Target, an HPr family phosphocarrier protein from Ferrimonas aestuarii: MSLTRRLKVVNRLGLHARAATRLAQVANSFDAEIEVSHGDQQASANSVLALLMLQTCQGEEVEVHCSGEQAEQAMDAITTLFSSRFDEED

Starting design, a 77-residue minibinder: SIEMKVDALIRKLVREFAKALKSDDIKLLRRMHKNLAGDVKNVVGDPDIDPKDVTILRMLLQDFKNLVEKKEREANQ

The site spanned a helical stretch of the target from Ala17 to Asn28, loop residues Asn46 and Ser47, and a hydrophobic helix from Val48 to Met53. Binder helix 1 lay against target Leu49, Leu52 and Met53, while helix 3 ran from target Arg18 to Leu49. All structures and outcomes came from computational prediction, not measurement.

## Trial 1

Phe17Tyr + Ala18Lys + Ile56Leu lowered predicted affinity. In helix 1, Tyr17 still touched target Leu49 and Met53, and Lys18 still touched Met53. In helix 3, Leu56 kept target Ala17 but lost Arg18 and Thr21. That loss may have mattered, as may the added polarity beside Met53.

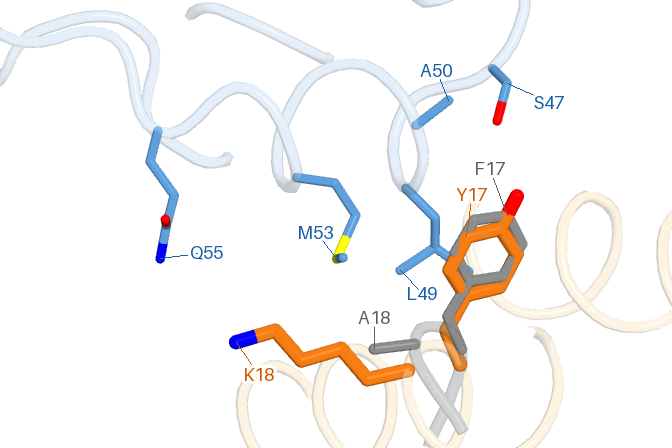
Phe17Tyr and Ala18Lys near target Leu49 and Met53, with old side chains gray, new ones orange and target residues blue. Each close-up shows one of several predicted models, with close polar atoms joined by dashes; the discussion ignores those that don't recur across predictions.

## Trial 2

With Ile56Leu + Asp63Ala, computed binding fell sharply, and no reliable pose emerged. Binder Asp63, in helix 3, had hydrogen-bonded to the backbone of target Val48 and Leu49. A carboxylate suits the exposed amides at the start of a helix, and alanine cannot replace it, although Leu56 may have shared the blame.

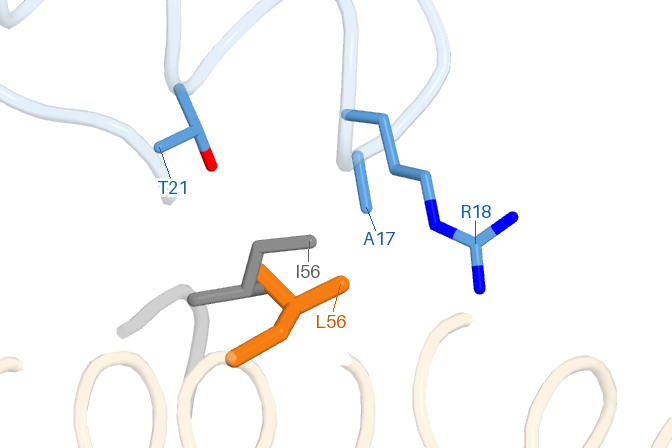
Ile56Leu beside target Ala17, Arg18 and Thr21.

## Trial 3

Phe17Ile alone gave a far lower predicted affinity. The binder's aromatic ring had rested on target Leu49 and Met53, and without it the complex could not be modelled confidently. The shorter, branched isoleucine probably covered this surface poorly.

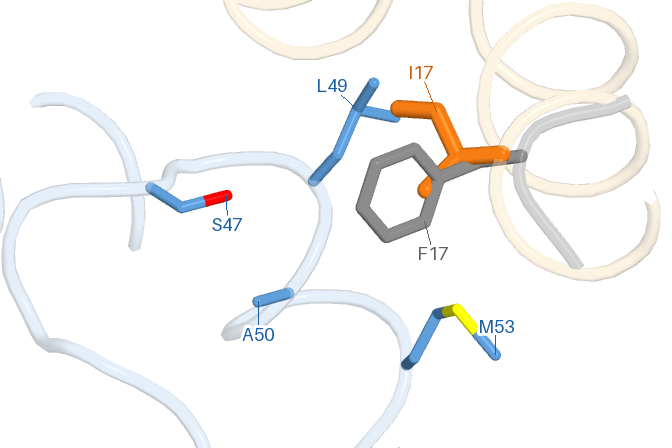
Phe17Ile laid onto the earlier design's pose, near target Leu49 and Met53.

## Trial 4

Computed binding went down with Phe17Ile + Lys52Asp. Binder Ile17 reached target Leu49 but not Met53. In helix 3, where Lys52 had only grazed target Arg18, Asp52 formed a salt bridge with it. The drop was smaller than with Phe17Ile alone, suggesting that this charge pair offered partial compensation.

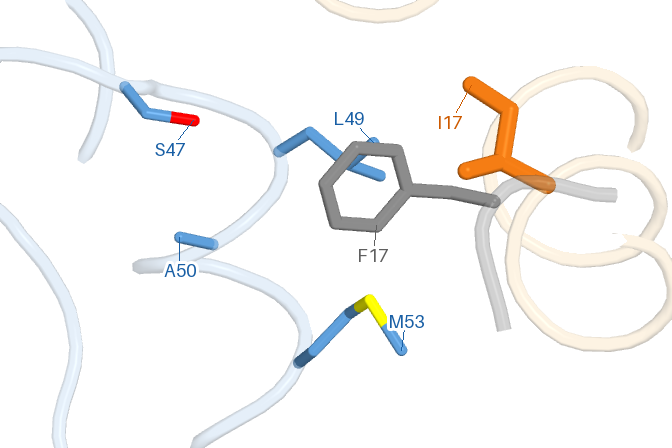
Phe17Ile near target Leu49, Ala50 and Met53.

## Trial 5

Val14Ile + Phe17Arg + Ala18Asp brought predicted affinity far down and left the binding geometry uncertain. The original helix 1 residues had together covered target Leu49, Leu52 and Met53. Placing charges against this nonpolar patch was a likely cause, though no mutation was isolated.

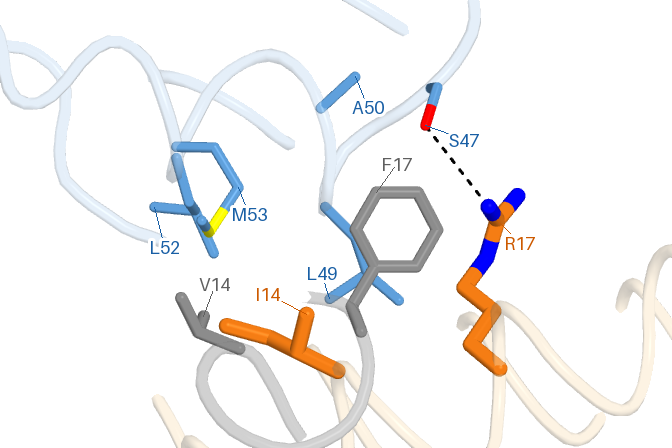
Val14Ile and Phe17Arg near target Leu49, Leu52 and Met53.

## Trial 6

Predicted affinity was lower for Ile56Met + Asp63Asn. Binder Met56 retained target Ala17, Arg18 and Thr21, and Asn63 retained the backbone hydrogen bonds, so the contacts did not explain the decline. A neutral amide may have suited the positive end of the target helix's dipole less well than a carboxylate.

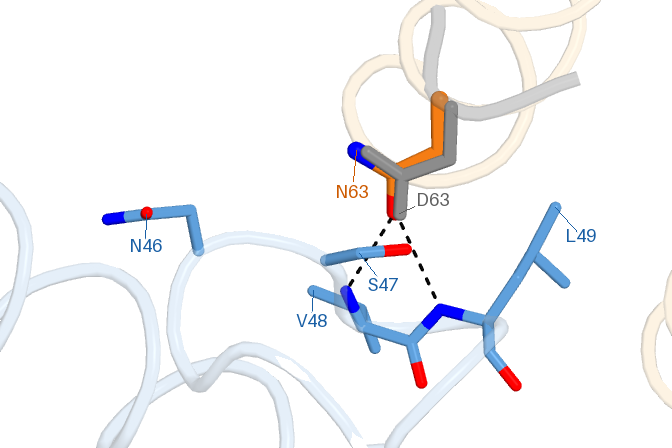
Asp63Asn beside target Ser47, Val48 and Leu49.

## Trial 7

Asp63Pro sent computed binding steeply down, with no dependable pose. Proline has no side-chain acceptor for the backbone of target Val48 and Leu49, and it may also have distorted binder helix 3.

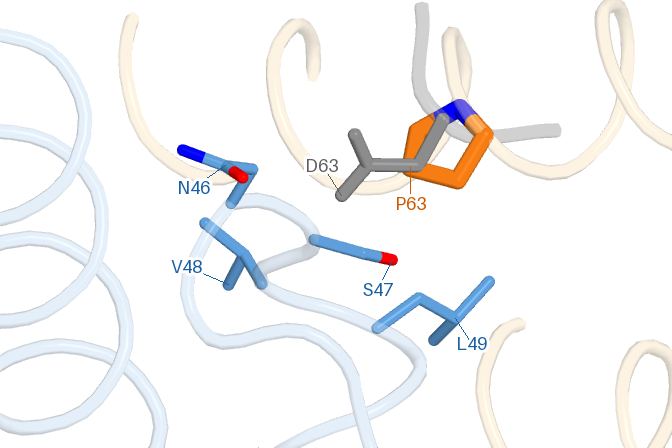
Asp63Pro near target Asn46, Ser47, Val48 and Leu49.

## Trial 8

For Ile56His, predicted affinity was much lower. Binder Ile56 had fitted against target Ala17, Arg18 and Thr21, whereas the variant could not be placed with confidence. A rigid, polar ring was perhaps too bulky for that space.

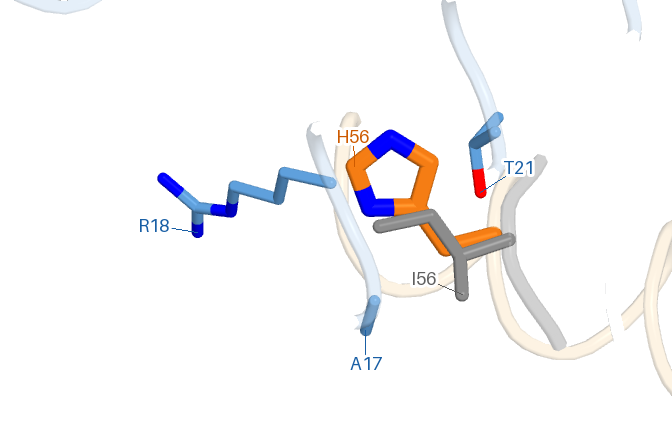
Ile56His beside target Ala17, Arg18 and Thr21.

## Trial 9

Glu16Gln + Asn35Gly + Asn42Arg raised computed binding, and this design became the running best. Binder position 16 in helix 1 and positions 35 and 42 in helix 2 made no stable target contact before or after. Direct contacts therefore did not explain the gain, which may have come through the binder's conformation or charge.

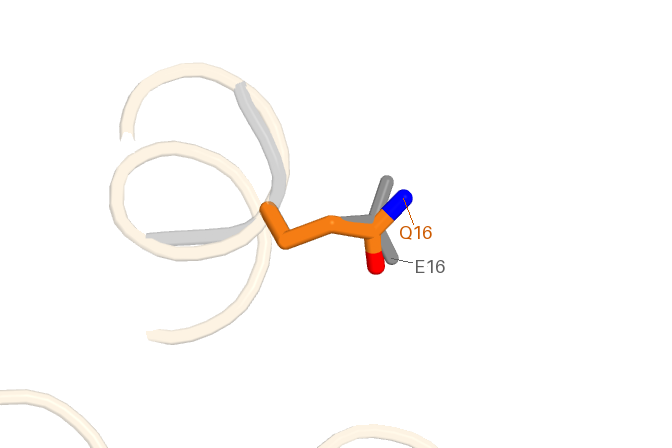
Glu16Gln, with no target residue close enough to be drawn.

## Trial 10

Ile56Glu left predicted affinity far below that of the new running best. Binder Glu56 formed a salt bridge with target Arg18 and still touched Thr21, but lost Ala17. Binder Asp50 and Asp53 had already paired with Arg18 in the starting design, so another acid may have added little while being costly to bury.

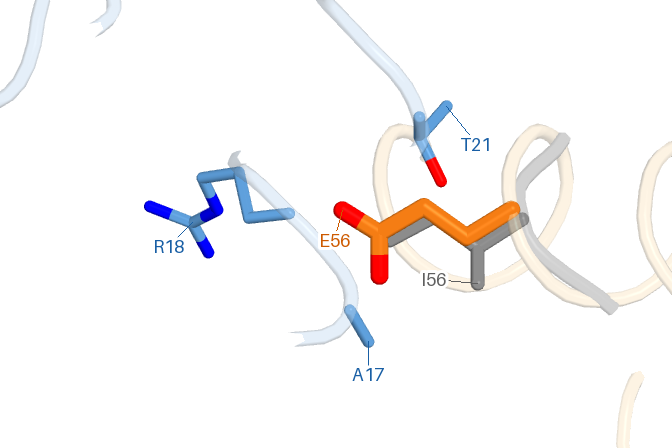
Ile56Glu next to target Ala17, Arg18 and Thr21.

## Trial 11

After Val14Tyr + Leu21Lys, both in helix 1, computed binding went down. Binder Tyr14 kept target Leu52, added Met53 and hydrogen-bonded to Gln55, while Lys21 stayed on Met53. However, binder Phe17 lost a contact that it made with target Ala50 in the running best. The larger ring may have shifted the helix, or lysine may have been a poor partner for methionine.

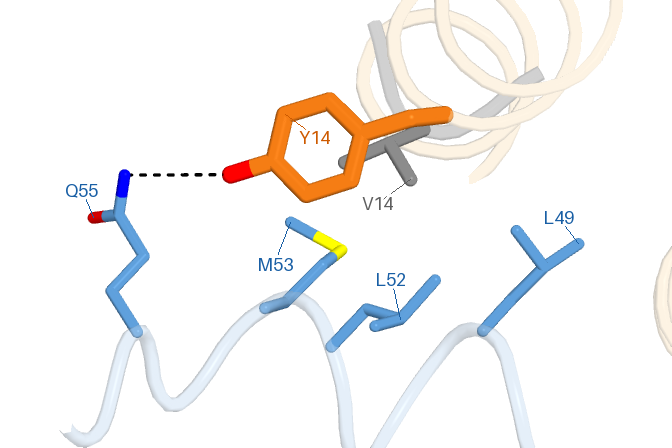
Val14Tyr near target Leu52, Met53 and Gln55.

## Trial 12

A large fall in predicted affinity followed Ala18Lys + Met59Ile + Asp63Asn. In helix 3, Met59 had spanned target Thr21, Gln25 and Val48, but Ile59 reached only Val48. Binder Lys18 and Asn63 preserved their positions' contacts, and Leu60 gained target Leu52. The shorter reach at 59 and the altered charges were all plausible contributors.

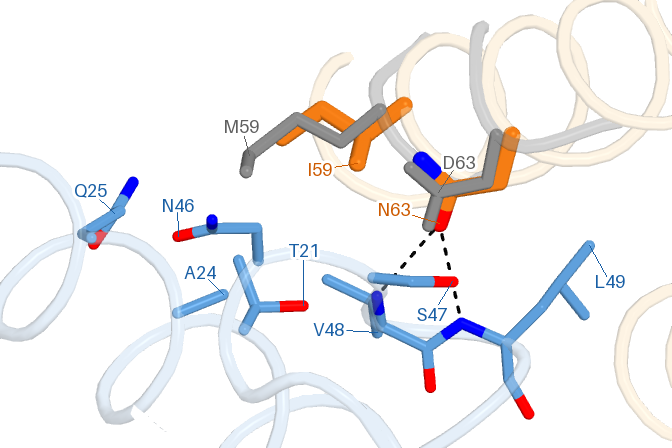
Asp63Asn and Met59Ile near target Thr21, Gln25, Val48 and Leu49.

## Trial 13

With Leu60Met, computed binding went up, and the mutation was carried into the running best. Like leucine, Met60 in helix 3 contacted target Val48 and Leu49, but it also extended to Leu52. The longer, flexible side chain apparently filled this hydrophobic surface better, even though binder Leu21 drew back from target Met53.

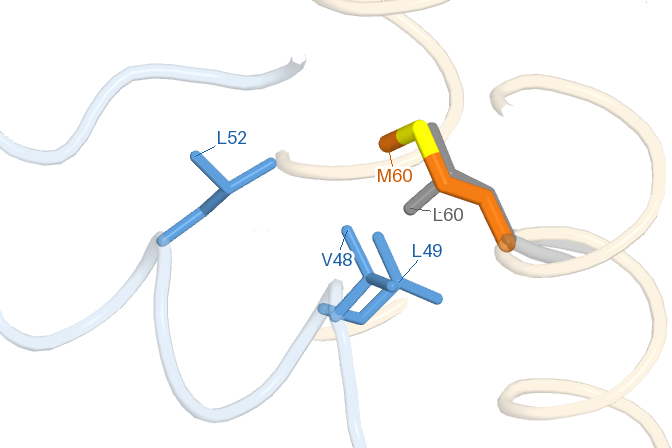
Leu60Met against target Val48, Leu49 and Leu52.

## Trial 14

Asp63Pro, now in the Met60 background, again made predicted affinity far lower. No credible pose remained, suggesting that the extra packing could not offset a disturbed helix or the missing hydrogen bonds to target Val48 and Leu49.

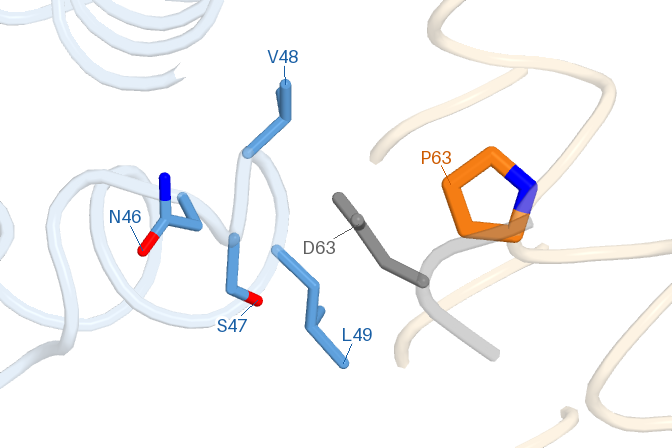
Asp63Pro beside target Ser47, Val48 and Leu49.

## Trial 15

Computed binding dropped heavily with Val14Met + Phe17Met + Met60Leu. Binder Met14 added target Met53, but Met17 lost Ala50 and Met53, and Leu60 gave up Leu52. Binder Ala18 also left Met53, and the salt bridge from binder loop residue Asp50 to target Arg18 disappeared. The interface thus appeared to loosen well beyond the mutated positions.

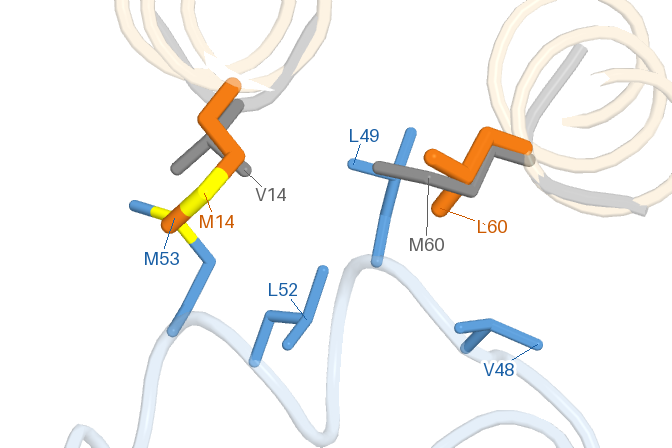
Met60Leu and Val14Met near target Val48, Leu49, Leu52 and Met53.

## Trial 16

Leu13Tyr + Val14Tyr yielded a much lower predicted affinity and no trustworthy pose. In helix 1, Leu13 had only brushed target Leu49, and Val14 had rested on Leu52. Tyr14 had been accommodated in trial 11, so the second ring may have crowded this edge, although the backgrounds differed.

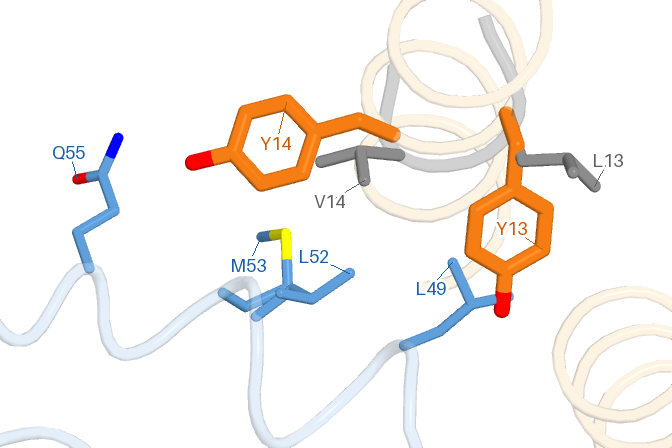
Val14Tyr and Leu13Tyr laid onto the earlier design's pose, near target Leu49 and Leu52.

## Trial 17

Leu21Tyr + Met59Leu + Asp63Lys cut computed binding severely, leaving the pose unresolved. Binder Leu21 had been at the fringe of target Met53, and Met59 had touched Gln25 and Val48. Lys63 replaced the acceptor for the target backbone with a positively charged donor, a likely mismatch that was not tested separately.

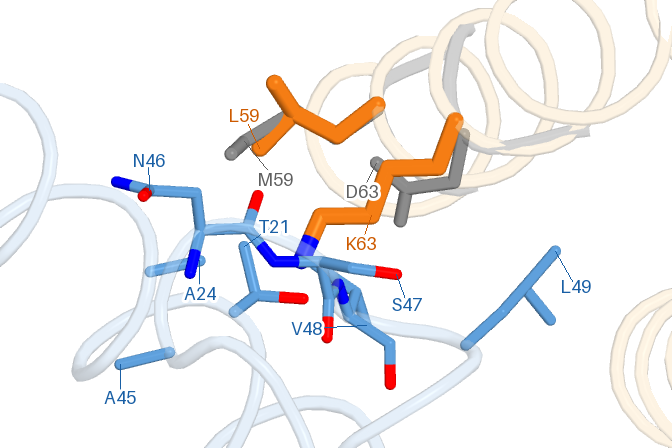
Asp63Lys and Met59Leu laid onto the earlier design's pose, near target Ala24, Val48 and Leu49.

## Trial 18

Predicted affinity was higher with Lys34Arg + Ile56Ser, which became the running best. Position 34, in helix 2, made no lasting target contact with either residue. Binder Ser56 gave up target Ala17 and Arg18 but hydrogen-bonded to Thr21. Elsewhere in the binder, Met60 gained target Ala17 as Ile10 lost it, Lys52 settled against Arg18, and Leu21 regained Met53. A small hydroxyl side chain may have let the helices seat more closely, but a contribution from Arg34 could not be excluded.

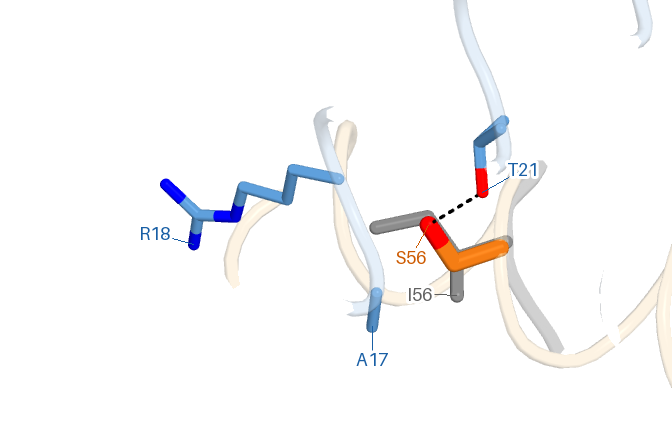
Ile56Ser beside target Ala17, Arg18 and Thr21.

## Final design

The best design overall came from trial 18 and carried Glu16Gln + Lys34Arg + Asn35Gly + Asn42Arg + Ile56Ser + Leu60Met. Its interface was modelled confidently, and its predicted affinity was far higher than that of the starting design.

Final sequence: SIEMKVDALIRKLVRQFAKALKSDDIKLLRRMHRGLAGDVKRVVGDPDIDPKDVTSLRMMLQDFKNLVEKKEREANQ

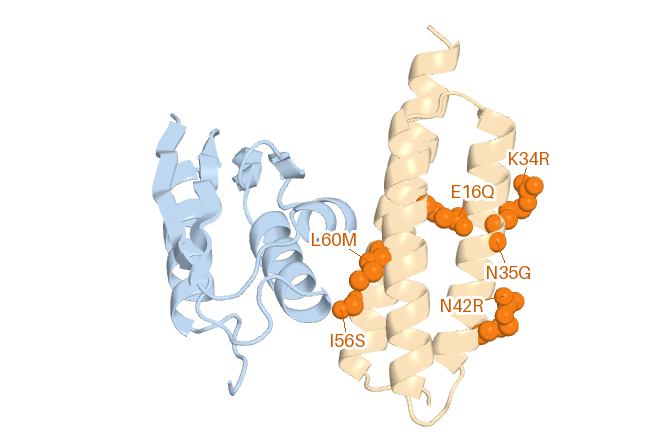
The final complex, with the target pale blue, the binder pale orange and side chains that differ from the start shown as orange spheres.

## What this target wants from a binder

The predictions favored nonpolar cover for the target's Val48 to Met53 helix. Binder Phe17 lay across Leu49, Ala50 and Met53, flanked by Val14, Ala18 and Leu21. Long, flexible side chains suited helix 3, where Met60 reached target Ala17, Val48, Leu49 and Leu52, and Met59 reached Ala24, Gln25 and Val48.

The favored polar contacts were binder Asp63 on the backbone of target Val48 and Leu49, and binder Asp50 and Asp53 on target Arg18. At binder position 56, the best design paired a small serine with target Thr21.

The predictions disfavored isoleucine at binder position 17, histidine or glutamate at 56, and proline at 63. Every other replacement of Phe17, Met59 or Asp63 also lowered computed binding, as did added bulk at 13 and 14 or charge at 18 and 21, though these were tested only in combinations.